Minibinder mutations against a PF06114 domain protein from Eubacteriales

Target sequence: MTNQRIDRLVRSLRLRFDGGDVFELCDHLGIPVLWQDLPLSVNGFCLCFQQRFTIVLNLSVPPELRAYVCAHELGHVLLHGKTNAVELAETTNLCMPRLENQADYFAACLLLQDRLPDWREWYSPLTVECVAQLSGLPARVVNLCVGDGHALVS

Starting binder: GLERAMELMFPITIEYTWAVIAVMKKAIRDNGGIVDAKAQRELDEAERVVMRKMDAVSDDYDAENGLKGSKAIVFIR

A model of the two together, with the target as the first chain:
């Protein structure tokens, strides 16, 4: 999965579900989001069985990070739930670095795509740290979208 | 049905997250965060346990629905 394909996916989602936050998007897609007590270092997981997807998020995730954590898991559902089924079916993977970077790129695109134009106008200069604070994304994740040269456009 | 299978799989997945974190905490405490052969064996055991439990649920689901080879897929962050 290339960043360009992820960009196209996010743009397509935004055309169909404009104006909603990531939790509203999951609801429109029929993907339940549940909240559970998980170990502090675990943000959440997604579970797929018989093409039914559920996202589970850790209750301990600070409110300011919840949109990012949800968008990350949604990235796994949409990017990896079908395309990588053979790899996923053979292992219960906690983490595959390549797939985690794709899910983070998806989250950055989803959360930043329709906000960056306004933020660039309101903040001069608009820094990575400012974007991270405004979006709830880690600065590393912001850099995936902004520093990669793939502009987010609506 | 499908909802029941999913309900059974959630606690199995949650249990697995705790087992993995227990191994990783031990590695941080005892080995500078390096997963040695012993820690890797414990991780493999946790994975084997979760897969066995998940397979039991999916096998029961398959039996109820005349299916074969159903598999759960999990991503944990």
């Amino acid at each position: 999965m290339t960043n360009q394909r992820i960009d196209r996916l996010v743009r397509s989602l935004r055309l169909r579900f404009d104006g909603g936050d990531v939790f509203e998007l999951c609801d429109h897609l029929g993907i339940p989001v549940l909240w559970q007590d998980l170990p502090l270092s675990v943000n959440g997981f997604c579970l797929c069985f018989q093409q039914r997807f559920t996202i589970v998020l850790n209750l301990s995730v600070p409110p300011e990070l919840r949109a990012y954590v949800c968008a990350h898991e949604l990235g796994h559902v949409l990017l990896h739930g079908k395309t990588n089924a053979v790899e996923l079916a053979e292992t219960t993977n906690l983490c595959m670095p390549r797939l985690e970077n794709q899910a983070d790129y998806f989250a950055a695109c989803l959360l930043l795509q329709d906000r960056l134009p306004d933020w660039r106008e309101w903040y001069s200069p608009l820094t990575v740290e400012c974007v991270a604070q405004l979006s709830g994304l880690p600065a590393r994740v912001v850099n995936l979208c902004v520093g990669d040269g793939h502009a987010l456009v609506s | 049905g499908l909802e029941r299978a999913m309900e059974l799989m959630f606690p199995i997945t949650i249990e697995y997250t705790w087992a993995v974190i227990a191994v990783m905490k031990k590695a941080i405490r005892d080995n500078g965060g390096i997963v040695d052969a012993k820690a890797q064996r414990e991780l493999d055991e946790a994975e084997r346990v979760v897969m066995r439990k998940m397979d039991a649920v999916s096998d029961d689901y398959d039996a109820e629905n005349g299916l074969k080879g159903s598999k759960a897929i999990v991503f944990i962050r």

All structures and outcomes here are computed predictions, unconfirmed by experiment.

1. Does M9K loosen the binder's hold on the target? In the starting design, our first reference, binder Met9 in helix 1 rests against target Phe49. Result: Yes, the predicted hold is reduced, and the reference stays. Lys9 finds no steady partner and the binder sits differently, probably because a charge suits this hydrophobic spot poorly.

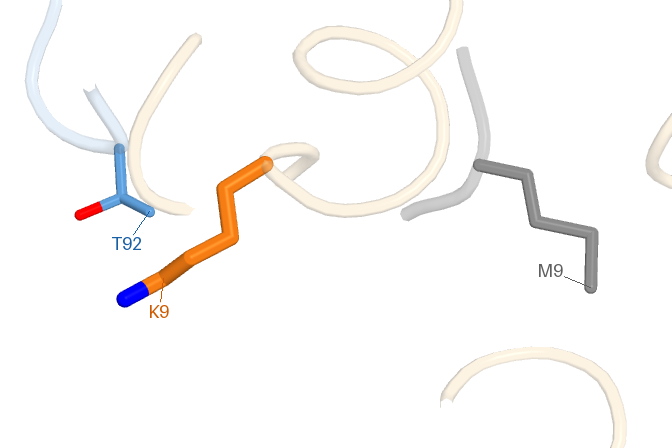
M9K near target Thr92, with the old binder overlaid on the new pose, the old side chain gray, the new orange and target residues blue. Dashes in these pictures mark polar contacts in a single prediction; the text counts only contacts that most of the models share.

2. How does M51N affect affinity? Binder Met51, in helix 2, only grazes target Thr92. Result: Predicted affinity falls sharply, and the candidate is dropped. It has no reliable placement on the target. So slight a contact cannot explain that; methionine may instead support the binder's own fold.

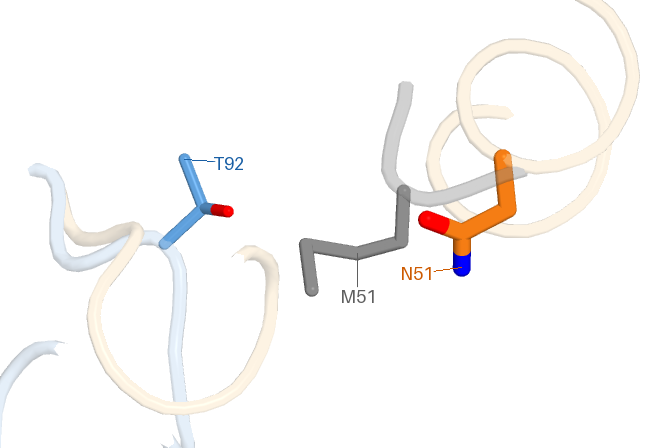
M51N overlaid on the reference pose, near target Thr92.

3. Would you keep S58A or drop it? Binder Ser58, in helix 2, lies against target Phe49. Result: Either way; predicted binding hardly shifts, so the reference retains serine. Alanine makes the same contact, suggesting that the hydroxyl is dispensable.

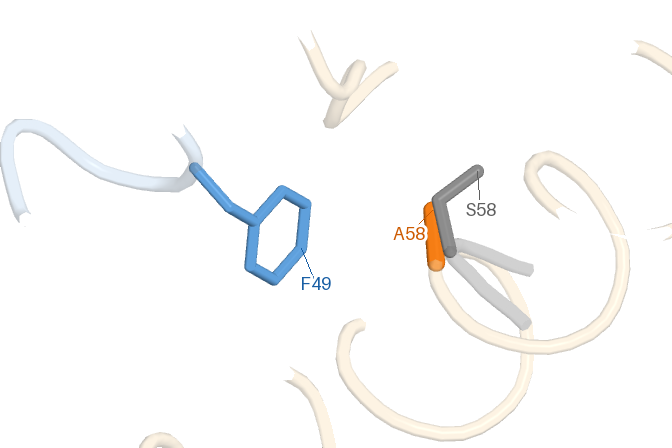
S58A beside target Phe49.

4. Would V50Y help or hurt the interaction? Binder Val50, in helix 2, just brushes target Thr92. Result: It is predicted to help, and this candidate becomes the reference. Tyr50 has no consistent target contact, so the contacts leave the gain unexplained.

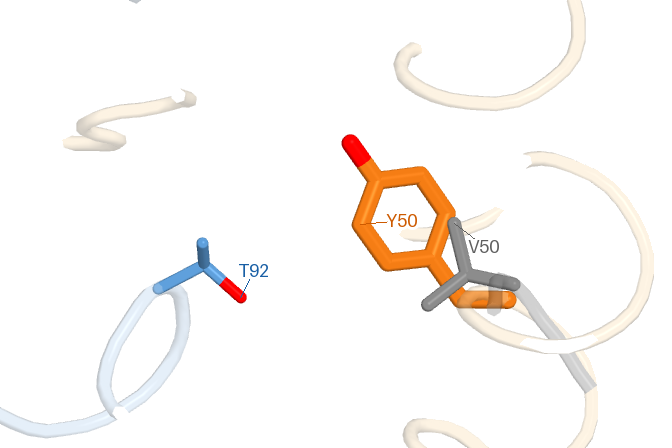
V50Y near target Thr92.

5. Does Y61F weaken or strengthen binding? Binder Tyr61, in helix 2, leans on target Phe49 and Gln50. Result: It greatly weakens predicted binding and is dropped. No dependable bound arrangement emerges. Only a hydroxyl is removed, so its polarity may matter, although it had no evident hydrogen bond to the target.

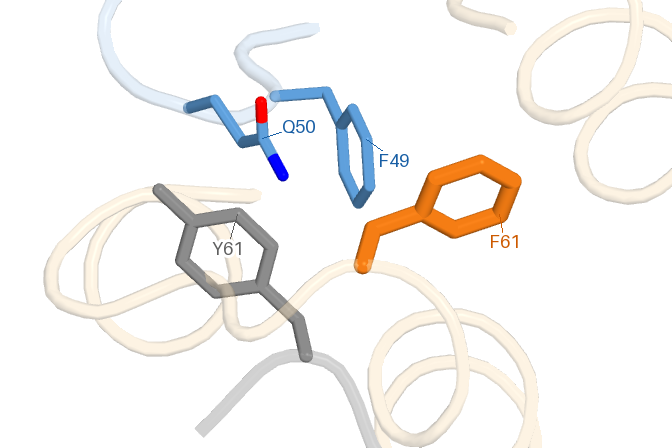
Y61F with target Phe49 and Gln50.

6. Are K71H, A72G and I73V together neutral for binding? In the binder's loop, Lys71 grazes target Cys48 and Phe49, and Ala72 touches that same Phe49. In the binder's strand, Ile73 pairs backbones with target Cys48 and contacts target Ala85. Result: No, they are predicted to be highly detrimental and are dropped. The binder's placement becomes uncertain. Glycine might loosen the approach to the strand, but no single mutation can be blamed.

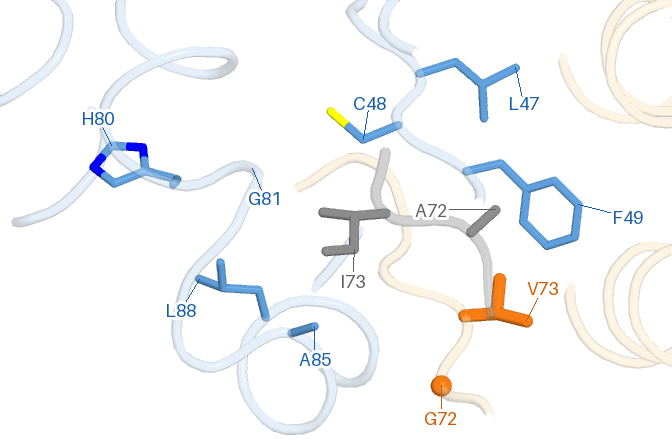
I73V and A72G overlaid on the reference pose, near target Cys48, Phe49 and Ala85.

7. Does F10N reduce the binder's grip? Binder Phe10, in helix 1, covers target Leu34, Leu47, Thr54 and Val56. Result: Yes, the modelled grip is much weaker, and the reference stands. No convincing complex forms, probably because small, polar asparagine cannot cover this largely hydrophobic patch.

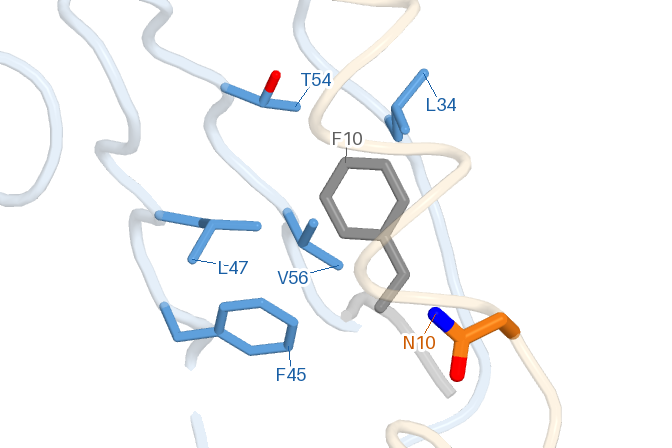
F10N overlaid on the reference pose, with target Leu34, Leu47, Thr54 and Val56.

8. What does A5G do to affinity? Binder Ala5, in helix 1, touches target Phe49. Result: Computed affinity drops steeply, so alanine stays. The candidate lacks a trustworthy pose. Glycine removes a methyl group and, perhaps more importantly, tends to destabilize helices.

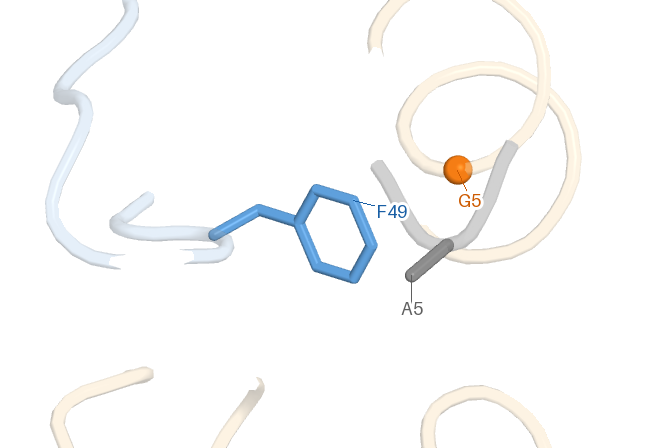
A5G beside target Phe49.

9. Would you keep or drop M9F, K68S and I73V together? Binder Met9 contacts target Leu47 and Phe49, binder Lys68 in the loop has no steady partner, and binder Ile73 meets target Cys48 and Ala85. Result: Drop them; predicted binding suffers badly. The binder cannot be placed reliably. A rigid ring at position 9 might crowd the interface, though the three effects cannot be separated.

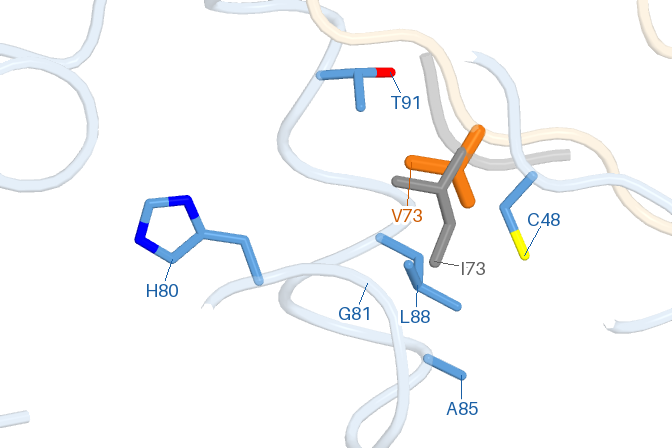
I73V with target Cys48, Ala85 and Leu88.

10. Would R77S help or hurt? Arg77 ends the binder's strand, making backbone hydrogen bonds with target Asn43 and Gly44, touching target His72 and forming a salt bridge with target Glu100. Result: It helps the modelled interaction and joins the reference. Ser77 keeps the backbone bonds and hydrogen-bonds to target His72 and Glu73. A small hydroxyl group seems to fit this polar site well enough to outweigh the lost salt bridge.

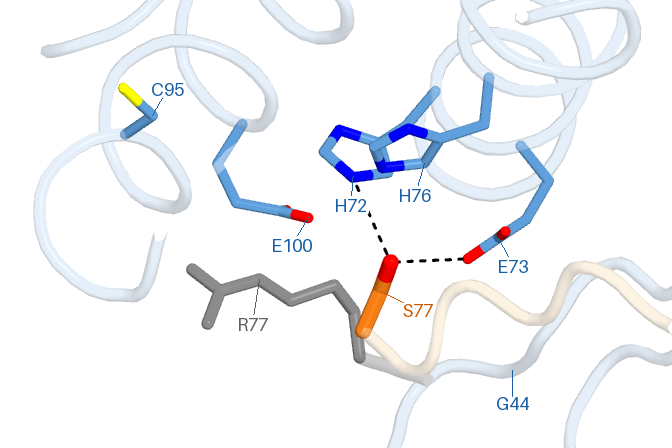
R77S with target Gly44, His72, Glu73 and Glu100.

11. Do I14L, T17F and I76L weaken or strengthen binding? In binder helix 1, Ile14 touches target Gln36, Leu38 and Phe45, while Thr17 touches target Pro39 and Val42. Binder Ile76, in the strand, meets target Phe45. Result: They weaken predicted binding greatly and are dropped. Leu14 only skims target Leu38 and Phe45, Phe17 meets target Pro39 and Phe45, and Leu76 shifts to target Val42 and Leu94, bonding to the latter's backbone. Looser packing at position 14 may outweigh the new contacts, but no mutation is tested alone.

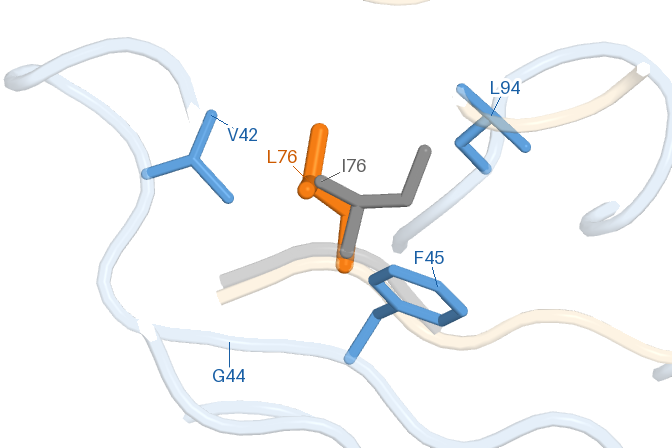
I76L with target Val42, Phe45 and Leu94.

12. Is the combination of S58I, K71N and I73V neutral? Binder Ser58 touches target Phe49, binder Lys71 brushes target Cys48 and Phe49, and binder Ile73 now meets target Cys48 and Leu88. Result: Yes, it is roughly neutral in the prediction, and the reference is unchanged. Ile58 and Val73 preserve the old contacts and Asn71 stays peripheral, though binder Ala5 leaves target Phe49. This suggests that I73V alone does not explain candidates 6 and 9.

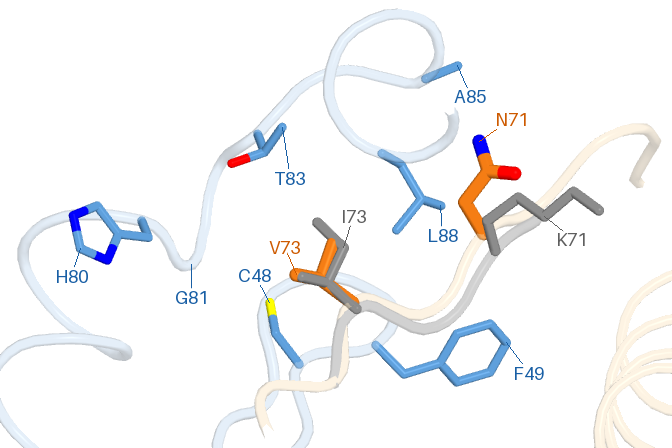
I73V and K71N with target Cys48, Phe49, Ala85 and Leu88.

13. Do F10I, I21D and K71Q loosen the hold? Binder Phe10 covers target Leu34, Phe45, Leu47, Thr54 and Val56. Binder Ile21, in helix 1, touches target Pro39 and Val42, and binder Lys71 grazes target Cys48 and Phe49. Result: No, the predicted hold becomes firmer, and all three enter the reference. Ile10 contacts only target Val56, Asp21 only target Pro39, and Gln71 remains marginal. Binder Met6 gains target Phe53, binder Ile76 gains target Val42, and binder Trp18 hydrogen-bonds to the backbone of target Asp37. The binder may settle better overall, with credit going to the set.

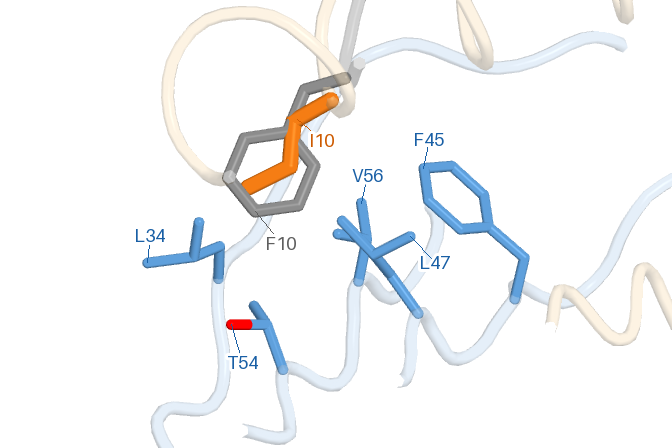
F10I with target Leu34, Phe45, Leu47, Thr54 and Val56.

14. What effect does M9L have on affinity? Binder Met9 lies against target Leu47 and Phe49. Result: No discernible effect is predicted, so methionine stays. Leucine keeps both contacts, presumably because, unlike lysine, it offers similar uncharged, hydrophobic bulk.

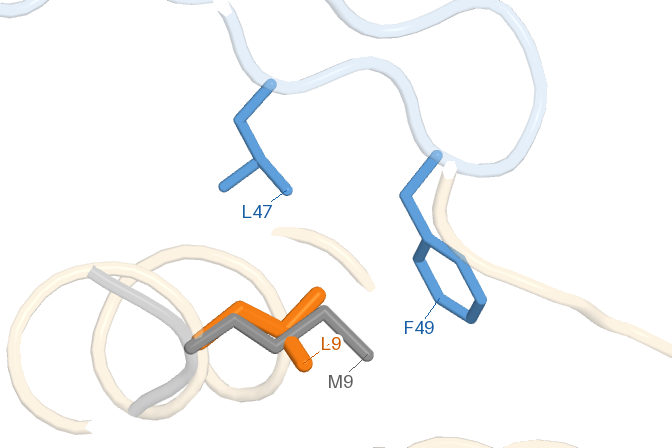
M9L with target Leu47 and Phe49.

15. Would you keep V74L or drop it? Binder Val74, in the strand, sits on target Phe45 and Leu47. Result: Either way; computed binding barely moves, and valine stays. Leucine touches the same pair while binder Met6 and Met9 lose some contacts, so the extra bulk appears merely tolerated.

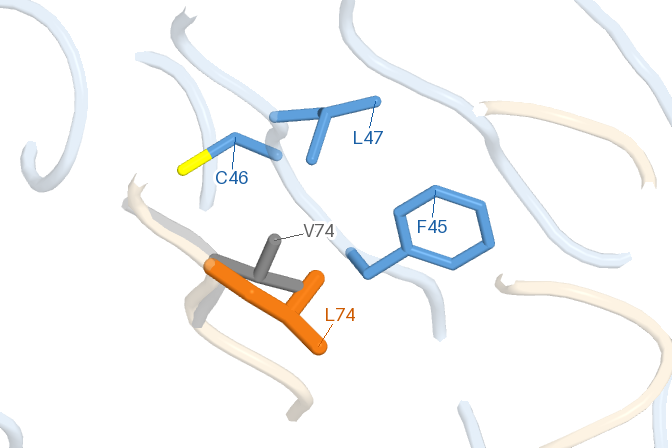
V74L with target Phe45, Cys46 and Leu47.

16. Would W18L, D21I and F75M help or hurt? In binder helix 1, Trp18 spans target Asp37, Leu38 and Pro39, and Asp21 touches that proline. Binder Phe75, in the strand, pairs with target Cys46 and nestles among target His76, His80 and Leu99. Result: They hurt the predicted interaction and are dropped. Leu18 loses the hydrogen bond and retains only target Pro39, while Met75 loses target His80. Removing both aromatic side chains may cost more than Ile21 recovers by reaching target Val42.

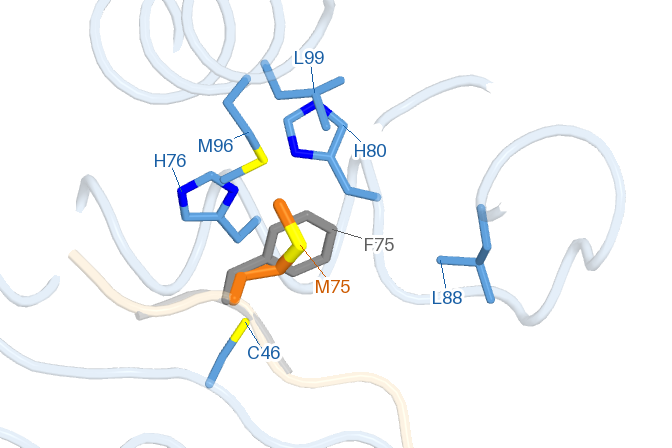
F75M with target Cys46, His76, His80 and Leu99.

17. Does S70V weaken or strengthen binding? Binder Ser70, in the loop, touches target Phe49 and hydrogen-bonds to target Gln50. Result: Neither; expected binding is steady, and serine stays. Valine rests against both residues, perhaps offsetting the lost hydrogen bond with nonpolar contact.

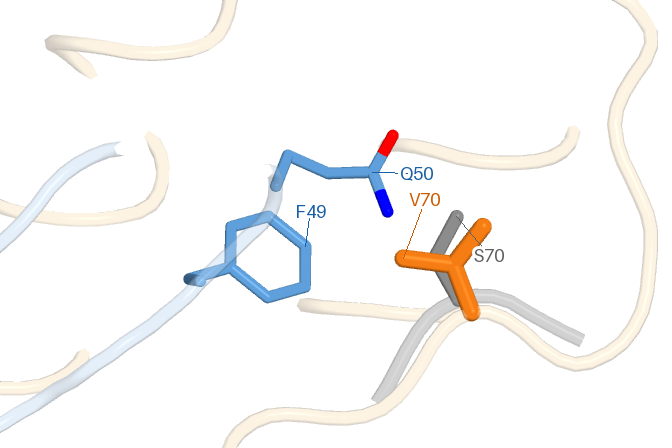
S70V with target Phe49 and Gln50.

18. Are M9I, S70L and S77Y neutral together? Binder Met9 contacts target Leu47 and Phe49. Binder Ser70 hydrogen-bonds to target Gln50, and binder Ser77 to target His72 and Glu73. Result: No, they are predicted to be detrimental and are dropped. Ile9 loses target Phe49, as does binder Ser58, and Leu70 gives up its hydrogen bond. Tyr77 keeps the backbone pairing but trades serine's other bonds for one to target Tyr68. Any of these changes could contribute.

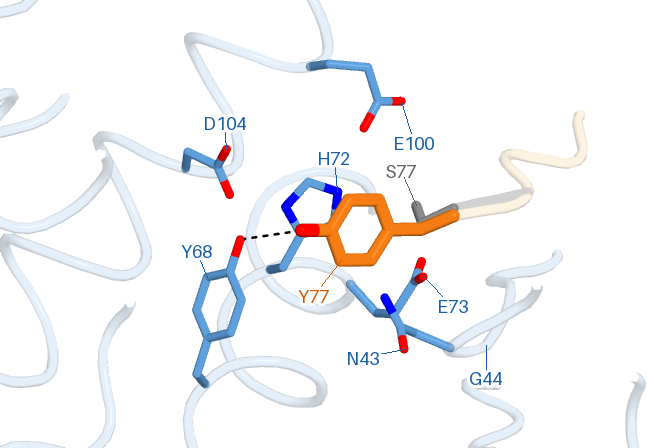
S77Y with target Asn43, Tyr68, His72 and Glu73.

19. Does F75H reduce the hold? Binder Phe75 contacts target Cys46, His76, His80 and Leu99. Result: No, the predicted hold is essentially unaffected, and phenylalanine stays. His75 loses target Leu99 but hydrogen-bonds to the backbone of target His80, suggesting that a polar ring can also serve here.

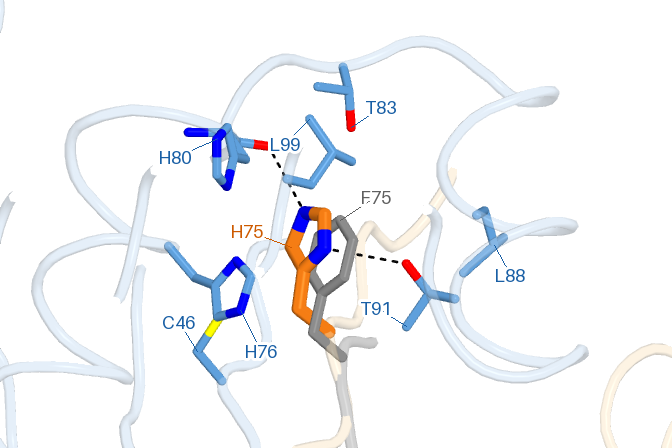
F75H with target Cys46, His76, His80 and Leu99.

The best design overall is candidate 13, which carries F10I, I21D, V50Y, K71Q and R77S and is predicted to bind far better than the start.

Final binder: GLERAMELMIPITIEYTWAVDAVMKKAIRDNGGIVDAKAQRELDEAERVYMRKMDAVSDDYDAENGLKGSQAIVFIS

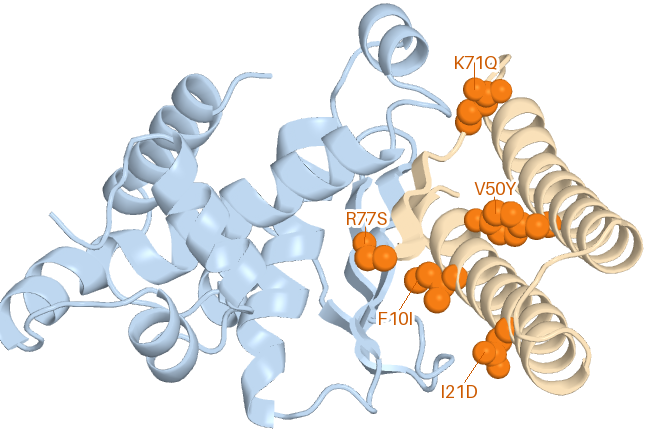
The final complex, with the target pale blue, the binder pale orange and side chains that differ from the start as orange spheres.

What does this target want from a binder? The predictions favor a strand whose positions 73, 75 and 77 pair with the backbone of target Cys48, Cys46 and Gly44/Asn43. They favor aliphatic side chains at binder positions 73, 74 and 76, a ring at 75, and small, polar serine at 77.

Alongside the strand, they favor a helix covering the target's hydrophobic face, with methionine or leucine at binder position 9 and a hydrophobic residue at 10. Binder Ile14 and Trp18 also look worth keeping, though that evidence comes from combined mutations. Target Phe49 is a hub, surrounded by both binder helices and the loop, where binder positions 58 and 70 tolerate nonpolar replacements. In helix 2, tyrosine is preferred at 50 and 61 for reasons the contacts do not reveal.

The predictions argue against lysine at binder position 9, asparagine at 10, glycine at 5, and assuming that a residue with little target contact, such as binder Met51, is free to change.